Binding this site on BamE, an outer membrane protein assembly factor from Candidatus Pelagibacteraceae, is a problem of mixed chemistry. Its helices place acidic and basic side chains beside leucine and isoleucine, so a binder must cover nonpolar surface while accommodating charges that are costly to strip of water. The binder here is an antibody Fv, numbered sequentially along each chain. All structures are modeled, and every effect on binding is a prediction drawn from them.

Target: MNIFKKLTILMLIFFTTQCAYVDKEISKSQEKEKSILEQYLGKKSSSLKDRLGEPTNIIFNSPYKIYVYKKSQLIITCERRFYINPKKDIVEKFDSQNCINK

Starting design: VH: EVQLVESGGGLVQPGGSLRLSCAASGFTSSNPIMHWVRQAPGKGLEWVGALYNSGRTVYNSNLKSRFTISRDTSKNTVYLQMNSLRAEDTAVYYCARDPGGFGIPGLGYWGQGTLVTVSS VL: DIQMTQSPSSLSASVGDRVTITCRASESIRKFVSWYQQKPGKAPKLLIYNAKYLQSGVPSRFSGSGSGTDFTLTISSLQPEDFATYYCKQYYDDPSTFGQGTKVEIK

The two are predicted to dock like this:
Amino acid sequence: MNIFKKLTILMLIFFTTQCAYVDKEISKSQEKEKSILEQYLGKKSSSLKDRLGEPTNIIFNSPYKIYVYKKSQLIITCERRFYINPKKDIVEKFDSQNCINK
Amino acid sequence: EVQLVESGGGLVQPGGSLRLSCAASGFTSSNPIMHWVRQAPGKGLEWVGALYNSGRTVYNSNLKSRFTISRDTSKNTVYLQMNSLRAEDTAVYYCARDPGGFGIPGLGYWGQGTLVTVSS
Amino acid sequence: DIQMTQSPSSLSASVGDRVTITCRASESIRKFVSWYQQKPGKAPKLLIYNAKYLQSGVPSRFSGSGSGTDFTLTISSLQPEDFATYYCKQYYDDPSTFGQGTKVEIK
């Protein structure tokens, strides 16, 4: 034991502390992104375009018409999707992937 | 440093016209949503209108027949053309910037305002 | 047009008090309300967007809540720099509209 087990325990304590800090920073960034994208929920597609311009792509995937907004940086592509009810013409949900909102 | 500077305010007779300017500097984004907001002396804020990223303009219902918002993108300047001015149009006129896009919604940047006085 | 009615029109409070300002929309605006602070002779400052989210640099003693027609701005412990006039603004539908303002004064 004792010295290797003590070193292992100290390493685990350090590592778990760093992971908790990183998780907190990721959560802050995700909440910021959500707070900004929520402004579009319940908006018509024309209102979305007034603020965002034309989408990069439009995908038709039942039950939604999906506006896709992409922005590429090096090897990472930020992609935001707005799911539009085609009958009501309102944004019902969104998601984002690899987007940093500082 | 980001900045919005209004200009063109002054004293004008009832029935007259005036064009206000809002010059933007220091912003890295070129696609803001620009607003005009006014405040009569001792009164609250009144939304005048906006110019969206799409180029579409919208106005306060009581002002849309007399006021026009336009932009000169080469000068980073937004204008408010005010016609058929009345005493009740006396106010400090602010321009304000919503970053649009994926920025925080709302009027996060304001100029210091320019005073328009409509009086005989 | 959607009318925004603030209450109260003015209030007096002491440093450290909890202050609550309400804003009522004439029809549902979901969560599309922002709150502004204005000090005399200065341009307004954005505090809260989308009903509940703080703008960067706004102290955590400010909070917002509500949805539909009824919205609240709360200052949990009033500070000397918080004496100002506060406005709500809806951006659910054009034309956008402000509330009439609430003046917060020192007691």

Initially, heavy-chain CDR-H2 meets target D50, CDR-H3 reaches target R51 and a largely nonpolar patch around L37 and L52, and the light chain lies along target S35 to K43. Each trial is compared with the parent sequence, the best design up to that point.

## Trial 1

Heavy-chain F102Q is paired with light-chain R30I. F102 rests against target L37, L52, Y69, R80 and F82, while R30 only grazes target L41 and G42. Predicted binding is on par with that of the parent sequence, which is kept. Q102 retains target L52 and R80, and I30 meets target G42. The contacts do not explain why losing the ring costs so little.

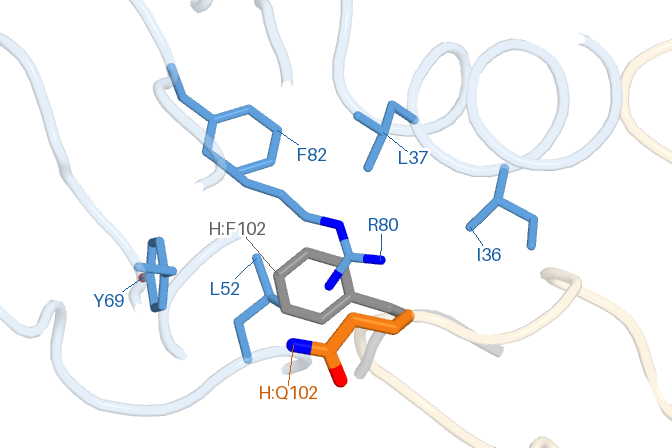
Heavy-chain F102Q near target L37, L52, Y69, R80 and F82, with the old side chain gray, the new one orange and target residues blue. These views use one predicted model apiece and draw its polar contacts as dashes; the text goes by what most predictions agree on, which may be fewer bonds.

## Trial 2

Heavy-chain Y52F accompanies light-chain N50S. Y52 lies against target D50, and N50 brushes target S35, E38 and Q39. Our model suggests that the pair does not affect recognition, and neither is kept. F52 preserves the contact, so the hydroxyl seems dispensable. S50 hydrogen-bonds to the target S35 backbone, and light-chain K31 forms a salt bridge with target E38, without evident benefit.

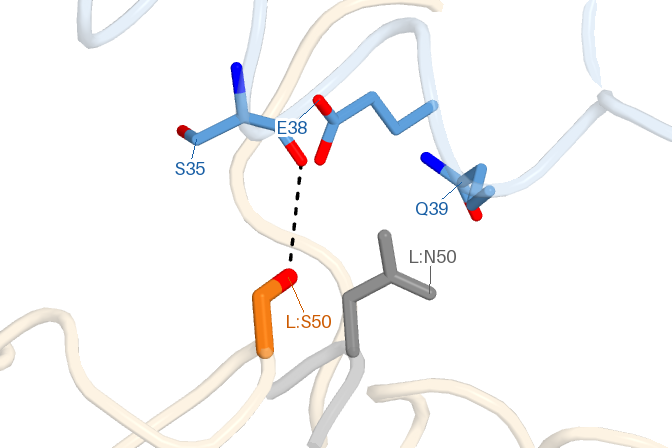
Light-chain N50S beside target S35, E38 and Q39.

## Trial 3

Light-chain R30T/Y53D replaces the marginal R30 and a tyrosine that covers target S35 and E38 and hydrogen-bonds to the latter. According to the structural model, binding is unaffected, so the parent sequence stands. T30 makes no lasting contact, D53 hydrogen-bonds to target S35, and light-chain K31 pairs with target E38. These polar contacts may offset the lost ring.

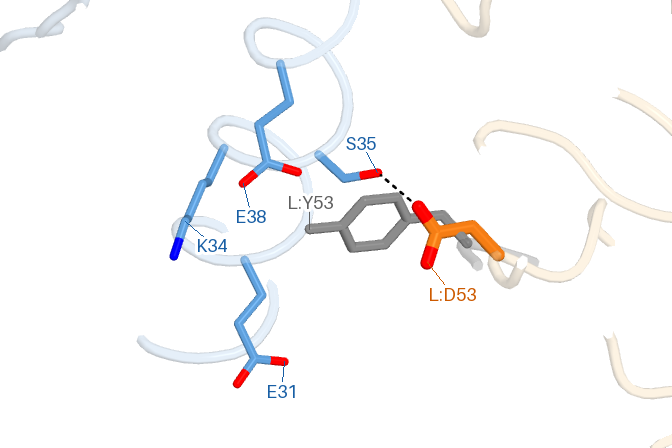
Light-chain Y53D with target E31, K34, S35 and E38.

## Trial 4

Heavy-chain R56Y is combined with light-chain Y53V. R56 forms a salt bridge with target D50, and Y53 contacts target S35 and E38. The variant is predicted to perform worse than the parent sequence and is dropped. Y56 touches target D50 but cannot pair with its charge, V53 loses steady contact, and the backbone hydrogen bond from heavy-chain N53 to target D50 disappears. Either substitution could be responsible, and a new bridge from light-chain K31 to target E38 evidently does not compensate.

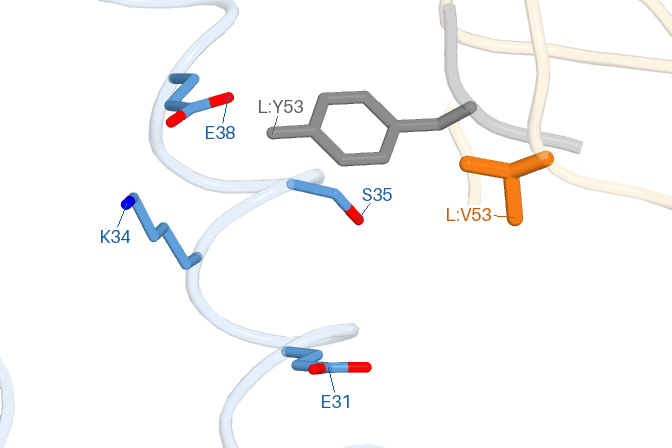
Light-chain Y53V with target E31, K34, S35 and E38.

## Trial 5

Heavy-chain F102S removes the ring from the nonpolar patch, and light-chain Y92I alters a residue whose backbone hydrogen-bonds to target K43. Modeled binding matches that of the parent sequence, which remains in place. S102 hydrogen-bonds to target R80 and, through its backbone, N101. I92 only skims target K43, while light-chain R30 bonds to the target L41 backbone. Polar contacts appear to stand in for the lost packing.

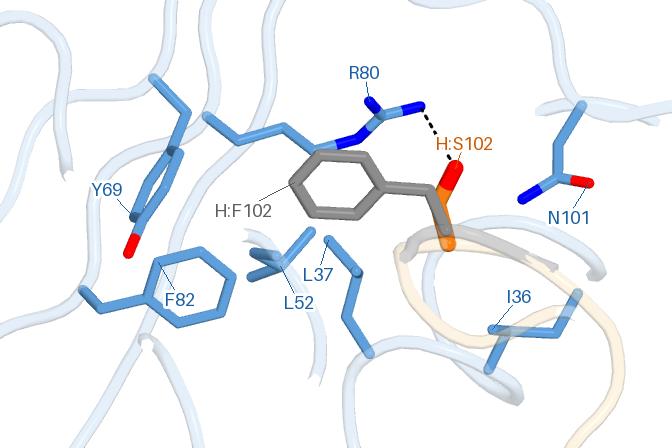
Heavy-chain F102S among target L37, L52, Y69, R80, F82 and N101.

## Trial 6

Heavy-chain D98H/P105S changes an aspartate salt-bridged to target R51 and a proline resting on target Q39. Our model suggests no effect on recognition, and the pair is set aside. Neither new residue holds a contact, and the Fv repositions. Heavy-chain G101 loses its hydrogen bonds to target Y40 and R51, while heavy-chain I104 leaves target K32 for Q39 and R51. The D98 salt bridge thus seems replaceable when the loop can resettle.

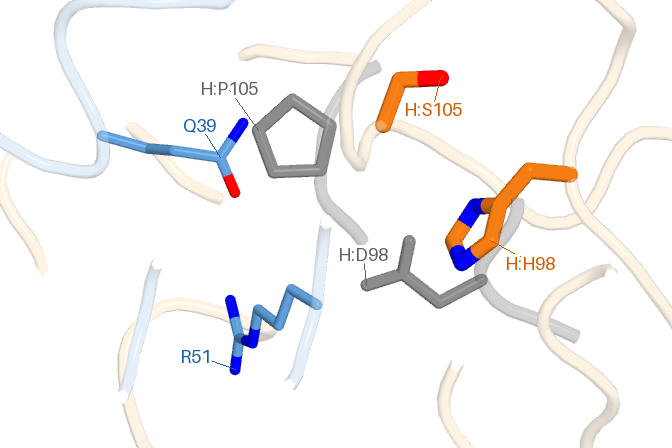
Heavy-chain D98H/P105S with target Q39 and R51.

## Trial 7

Heavy-chain G100L/F102L alters a glycine that grazes target R51 and the ring on the nonpolar patch. According to the structural model, binding is unchanged, and neither substitution is retained. The Fv shifts, with L102 against target I36, L52 and R80 and L100 making only glancing contact. Heavy-chain D98 and G101 release target R51, while heavy-chain Y52 hydrogen-bonds to it and light-chain K31 engages target S35. Gains and losses probably balance.

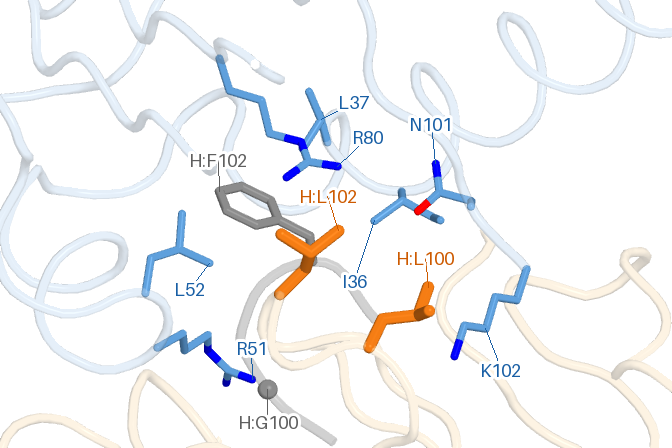
Heavy-chain G100L/F102L near target I36, L37, R51, L52 and R80.

## Trial 8

Heavy-chain I33L joins light-chain F32Y. I33 contacts target R51, and F32 lies against target Q39 and K43. The variant is expected to perform on par with the parent sequence and is not adopted. L33 keeps its contact, Y32 adds hydrogen bonds to the backbone of target E38 and Q39, and light-chain K31 bridges to target E38. These bonds may merely replace bonds to water.

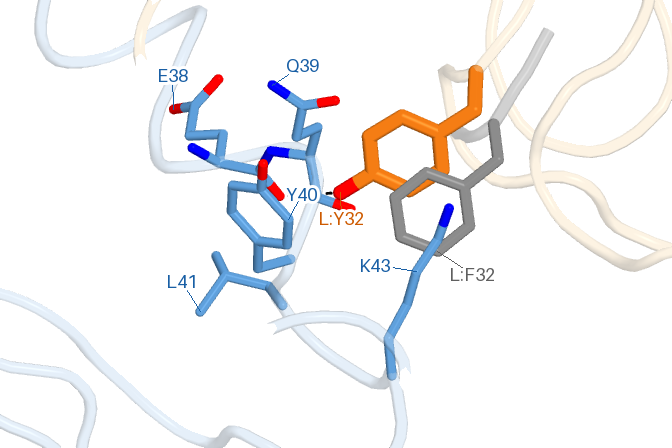
Light-chain F32Y beside target E38, Q39 and K43.

## Trial 9

Heavy-chain D98P/G103I replaces the aspartate paired with target R51 and a glycine lightly touching target I36, Q39 and R51. Predicted binding is better than that of the parent sequence, and this variant becomes the new parent.

P98 has no steady contact, while I103 settles against target I36 and R80 in a shifted binding mode. Light-chain K31, Y49 and N50 gain contacts with target E38, I36 and S35, respectively. Heavy-chain G101 loses its bonds to target Y40 and R51, and heavy-chain F102 leaves target Y69. Proline may restrict the loop's shape and isoleucine may bury nonpolar surface, but their contributions cannot be separated.

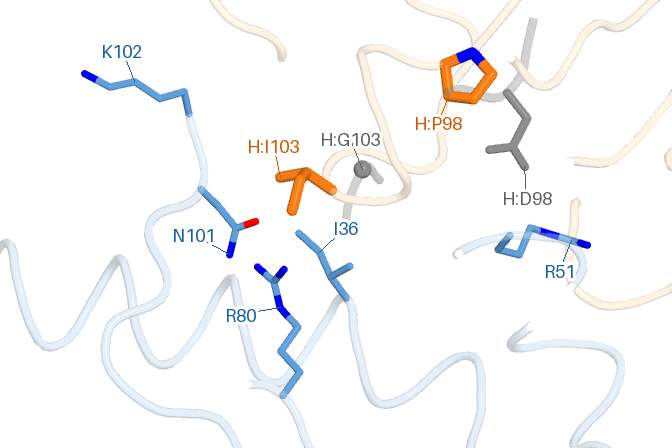
Heavy-chain D98P/G103I with target I36, R51 and R80.

## Trial 10

Heavy-chain Y52F/F102M changes two rings, the first now against target D50 and R51 and the second against target L52. Our model suggests that recognition is unaffected, so the parent sequence is kept. F52 preserves both contacts, whereas M102 only brushes target K71 and I100. Heavy-chain I103 gains a backbone bond to target Q39, and light-chain F32 reaches target E38. Position 102 probably contributes little in this arrangement.

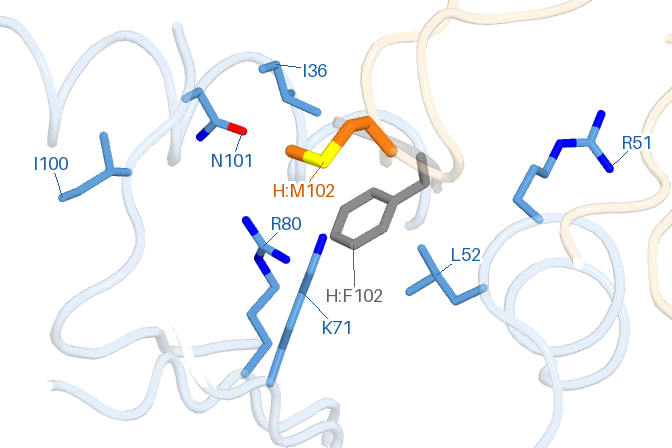
Heavy-chain F102M near target L52, K71, R80 and I100.

## Trial 11

Heavy-chain N53L is paired with light-chain Y53F. N53 hydrogen-bonds to the backbone of target D50 and R51, and Y53 now rests on target K32 and S35. According to the structural model, the pair increases binding, and both substitutions are carried forward.

L53 keeps the backbone bond to target D50 and adds packing against target L52 and G53, while F53 extends to target E31. Heavy-chain Y52 and G101 gain hydrogen bonds to target R51 and K71, respectively, and light-chain F32 meets target E38. Both substitutions trade a polar group for broader packing, which plausibly eases burial, although neither is tested alone.

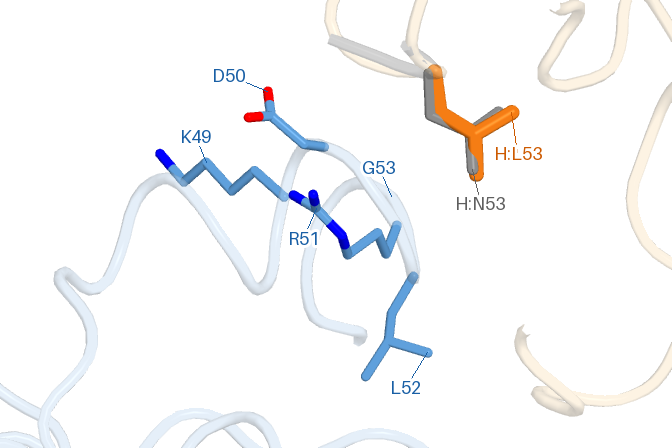
Heavy-chain N53L with target D50, R51, L52 and G53.

## Trial 12

Heavy-chain I104L accompanies light-chain R30K. I104 skims target I36 and K102, and R30 hydrogen-bonds to the target L41 backbone. The variant is predicted to perform like the parent sequence and is not kept. L104 leans on target N101, and K30 merely grazes target L41. Both changes are conservative, and the small gain and loss may cancel.

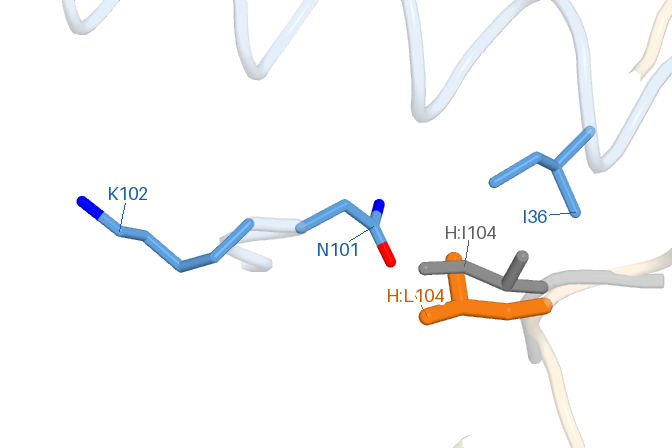
Heavy-chain I104L near target I36, N101 and K102.

## Trial 13

Heavy-chain I103G restores the original glycine, alongside light-chain F32N. I103 contacts target I36, L37, L52 and R80, and F32 covers target E38 and Q39. Computed binding is better than that of the parent sequence, and the variant takes its place.

G103 hydrogen-bonds through its backbone to target Q39, which N32 only brushes. Heavy-chain F102 returns to target L37, L52 and Y69, and heavy-chain R56 no longer sits close to the like charge of target R51. The contacts of heavy-chain G101 with target K71 and light-chain K31 with target E38 are lost. I103 and F102 may have competed for one patch, though F32N could also contribute.

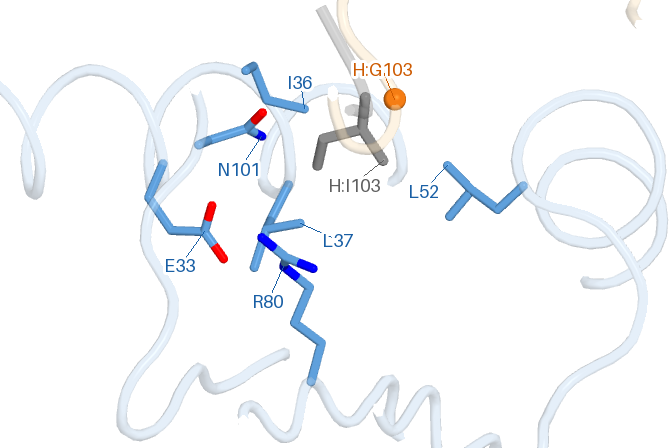
Heavy-chain I103G with target I36, L37, L52 and R80.

## Trial 14

Heavy-chain S54N is combined with light-chain D94Q. S54 hydrogen-bonds to target D50, and D94 now forms a salt bridge with target R51. Our model suggests that the pair hinders recognition, and it is discarded. N54 keeps the bond and also touches target K49, but neutral Q94 only grazes target D50 and R51. The heavy-chain Y52 bond to target R51, the heavy-chain I104 contact with target N101 and the light-chain D93 bridge to target K43 all disappear. Lost charge pairing is the likelier cause, although S54N is not excluded.

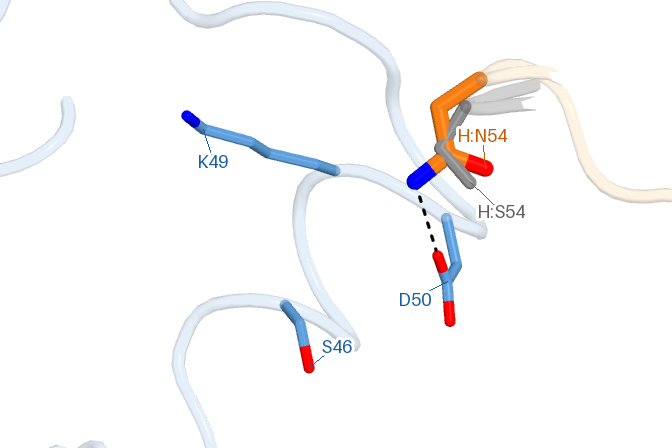
Heavy-chain S54N beside target S46, K49 and D50.

## Trial 15

Heavy-chain Y52R/L53N replaces a tyrosine that covers target D50 and R51 and hydrogen-bonds to the latter, and a leucine against target L52 and G53. According to the structural model, binding decreases, so the parent sequence stands. R52 brings positive charge close to target R51, and N53 keeps its backbone bond but gives up target L52. Light-chain Y91 gains a bond to target R51, but heavy-chain I33 loses that residue and light-chain D93 loses target K43. Repulsion and reduced packing are both plausible causes.

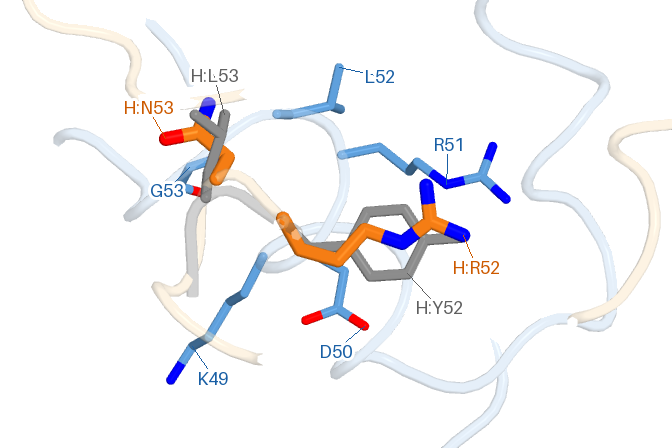
Heavy-chain Y52R/L53N with target D50, R51, L52 and G53.

## Trial 16

Heavy-chain R56Y and light-chain D93L replace the salt-bridge partners of target D50 and K43, respectively. The variant is predicted to perform worse than the parent sequence and is not adopted. Y56 only rests against target D50, and L93 has no stable contact. Heavy-chain L53 moves from target G53 toward D50 and R51, and heavy-chain F102 leaves target L37 and L52 while gaining a backbone bond to R80. As in trial 4, losing R56 coincides with weaker predicted binding, but again a second substitution may share the responsibility.

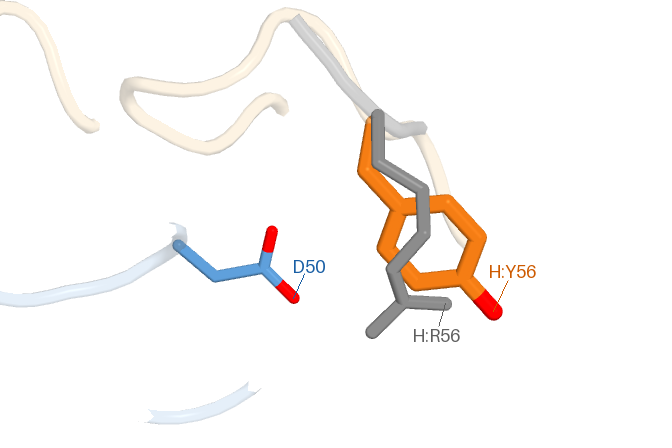
Heavy-chain R56Y beside target D50.

## The resulting design and the site's requirements

The best design comes from trial 13 and differs from the start by heavy-chain N53L/D98P and light-chain F32N/Y53F. It is predicted to bind far better than the starting design, and its interface is modeled with confidence.

Final design: VH: EVQLVESGGGLVQPGGSLRLSCAASGFTSSNPIMHWVRQAPGKGLEWVGALYLSGRTVYNSNLKSRFTISRDTSKNTVYLQMNSLRAEDTAVYYCARPPGGFGIPGLGYWGQGTLVTVSS VL: DIQMTQSPSSLSASVGDRVTITCRASESIRKNVSWYQQKPGKAPKLLIYNAKFLQSGVPSRFSGSGSGTDFTLTISSLQPEDFATYYCKQYYDDPSTFGQGTKVEIK

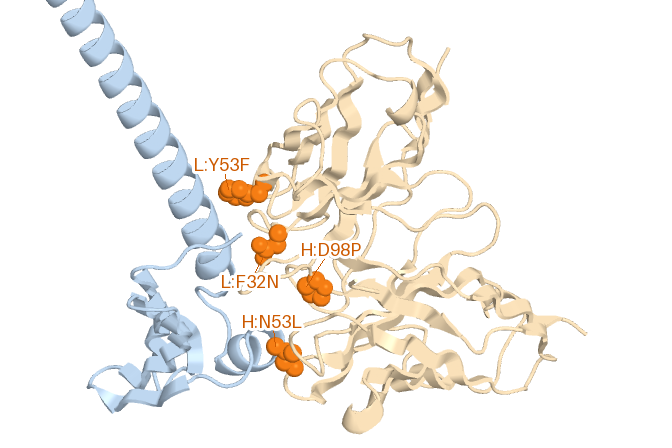
The final complex, with the target pale blue, the binder pale orange and side chains that differ from the start as orange spheres.

The predictions favor complementary charges: basic heavy-chain R56 for target D50, and acidic light-chain D93 and D94 for target K43 and R51. Around target D50 and R51, they favor an aromatic ring at heavy-chain 52, supported by heavy-chain I33 and a hydrogen bond from heavy-chain S54. Leucine suits heavy-chain 53, where it reaches target L52 and G53.

In CDR-H3, the favored arrangement is proline at 98 and glycine at 103, with F102 on target L37, L52, Y69 and R80 and I104 on target I36. Position 102 tolerates several replacements in earlier parents, so its ring is not shown to be essential. Along the helix bearing target E31 to S35, the favored design places light-chain F53 for packing, N50 for hydrogen bonding and K52 for a salt bridge, and it needs no ring at light-chain 32.

The predictions argue against neutralizing the partners of target D50, K43 and R51 in this design, placing positive charge at heavy-chain 52, and possibly crowding heavy-chain F102 with a bulky neighbor. Because every trial changes two residues, these preferences remain inferences from combinations.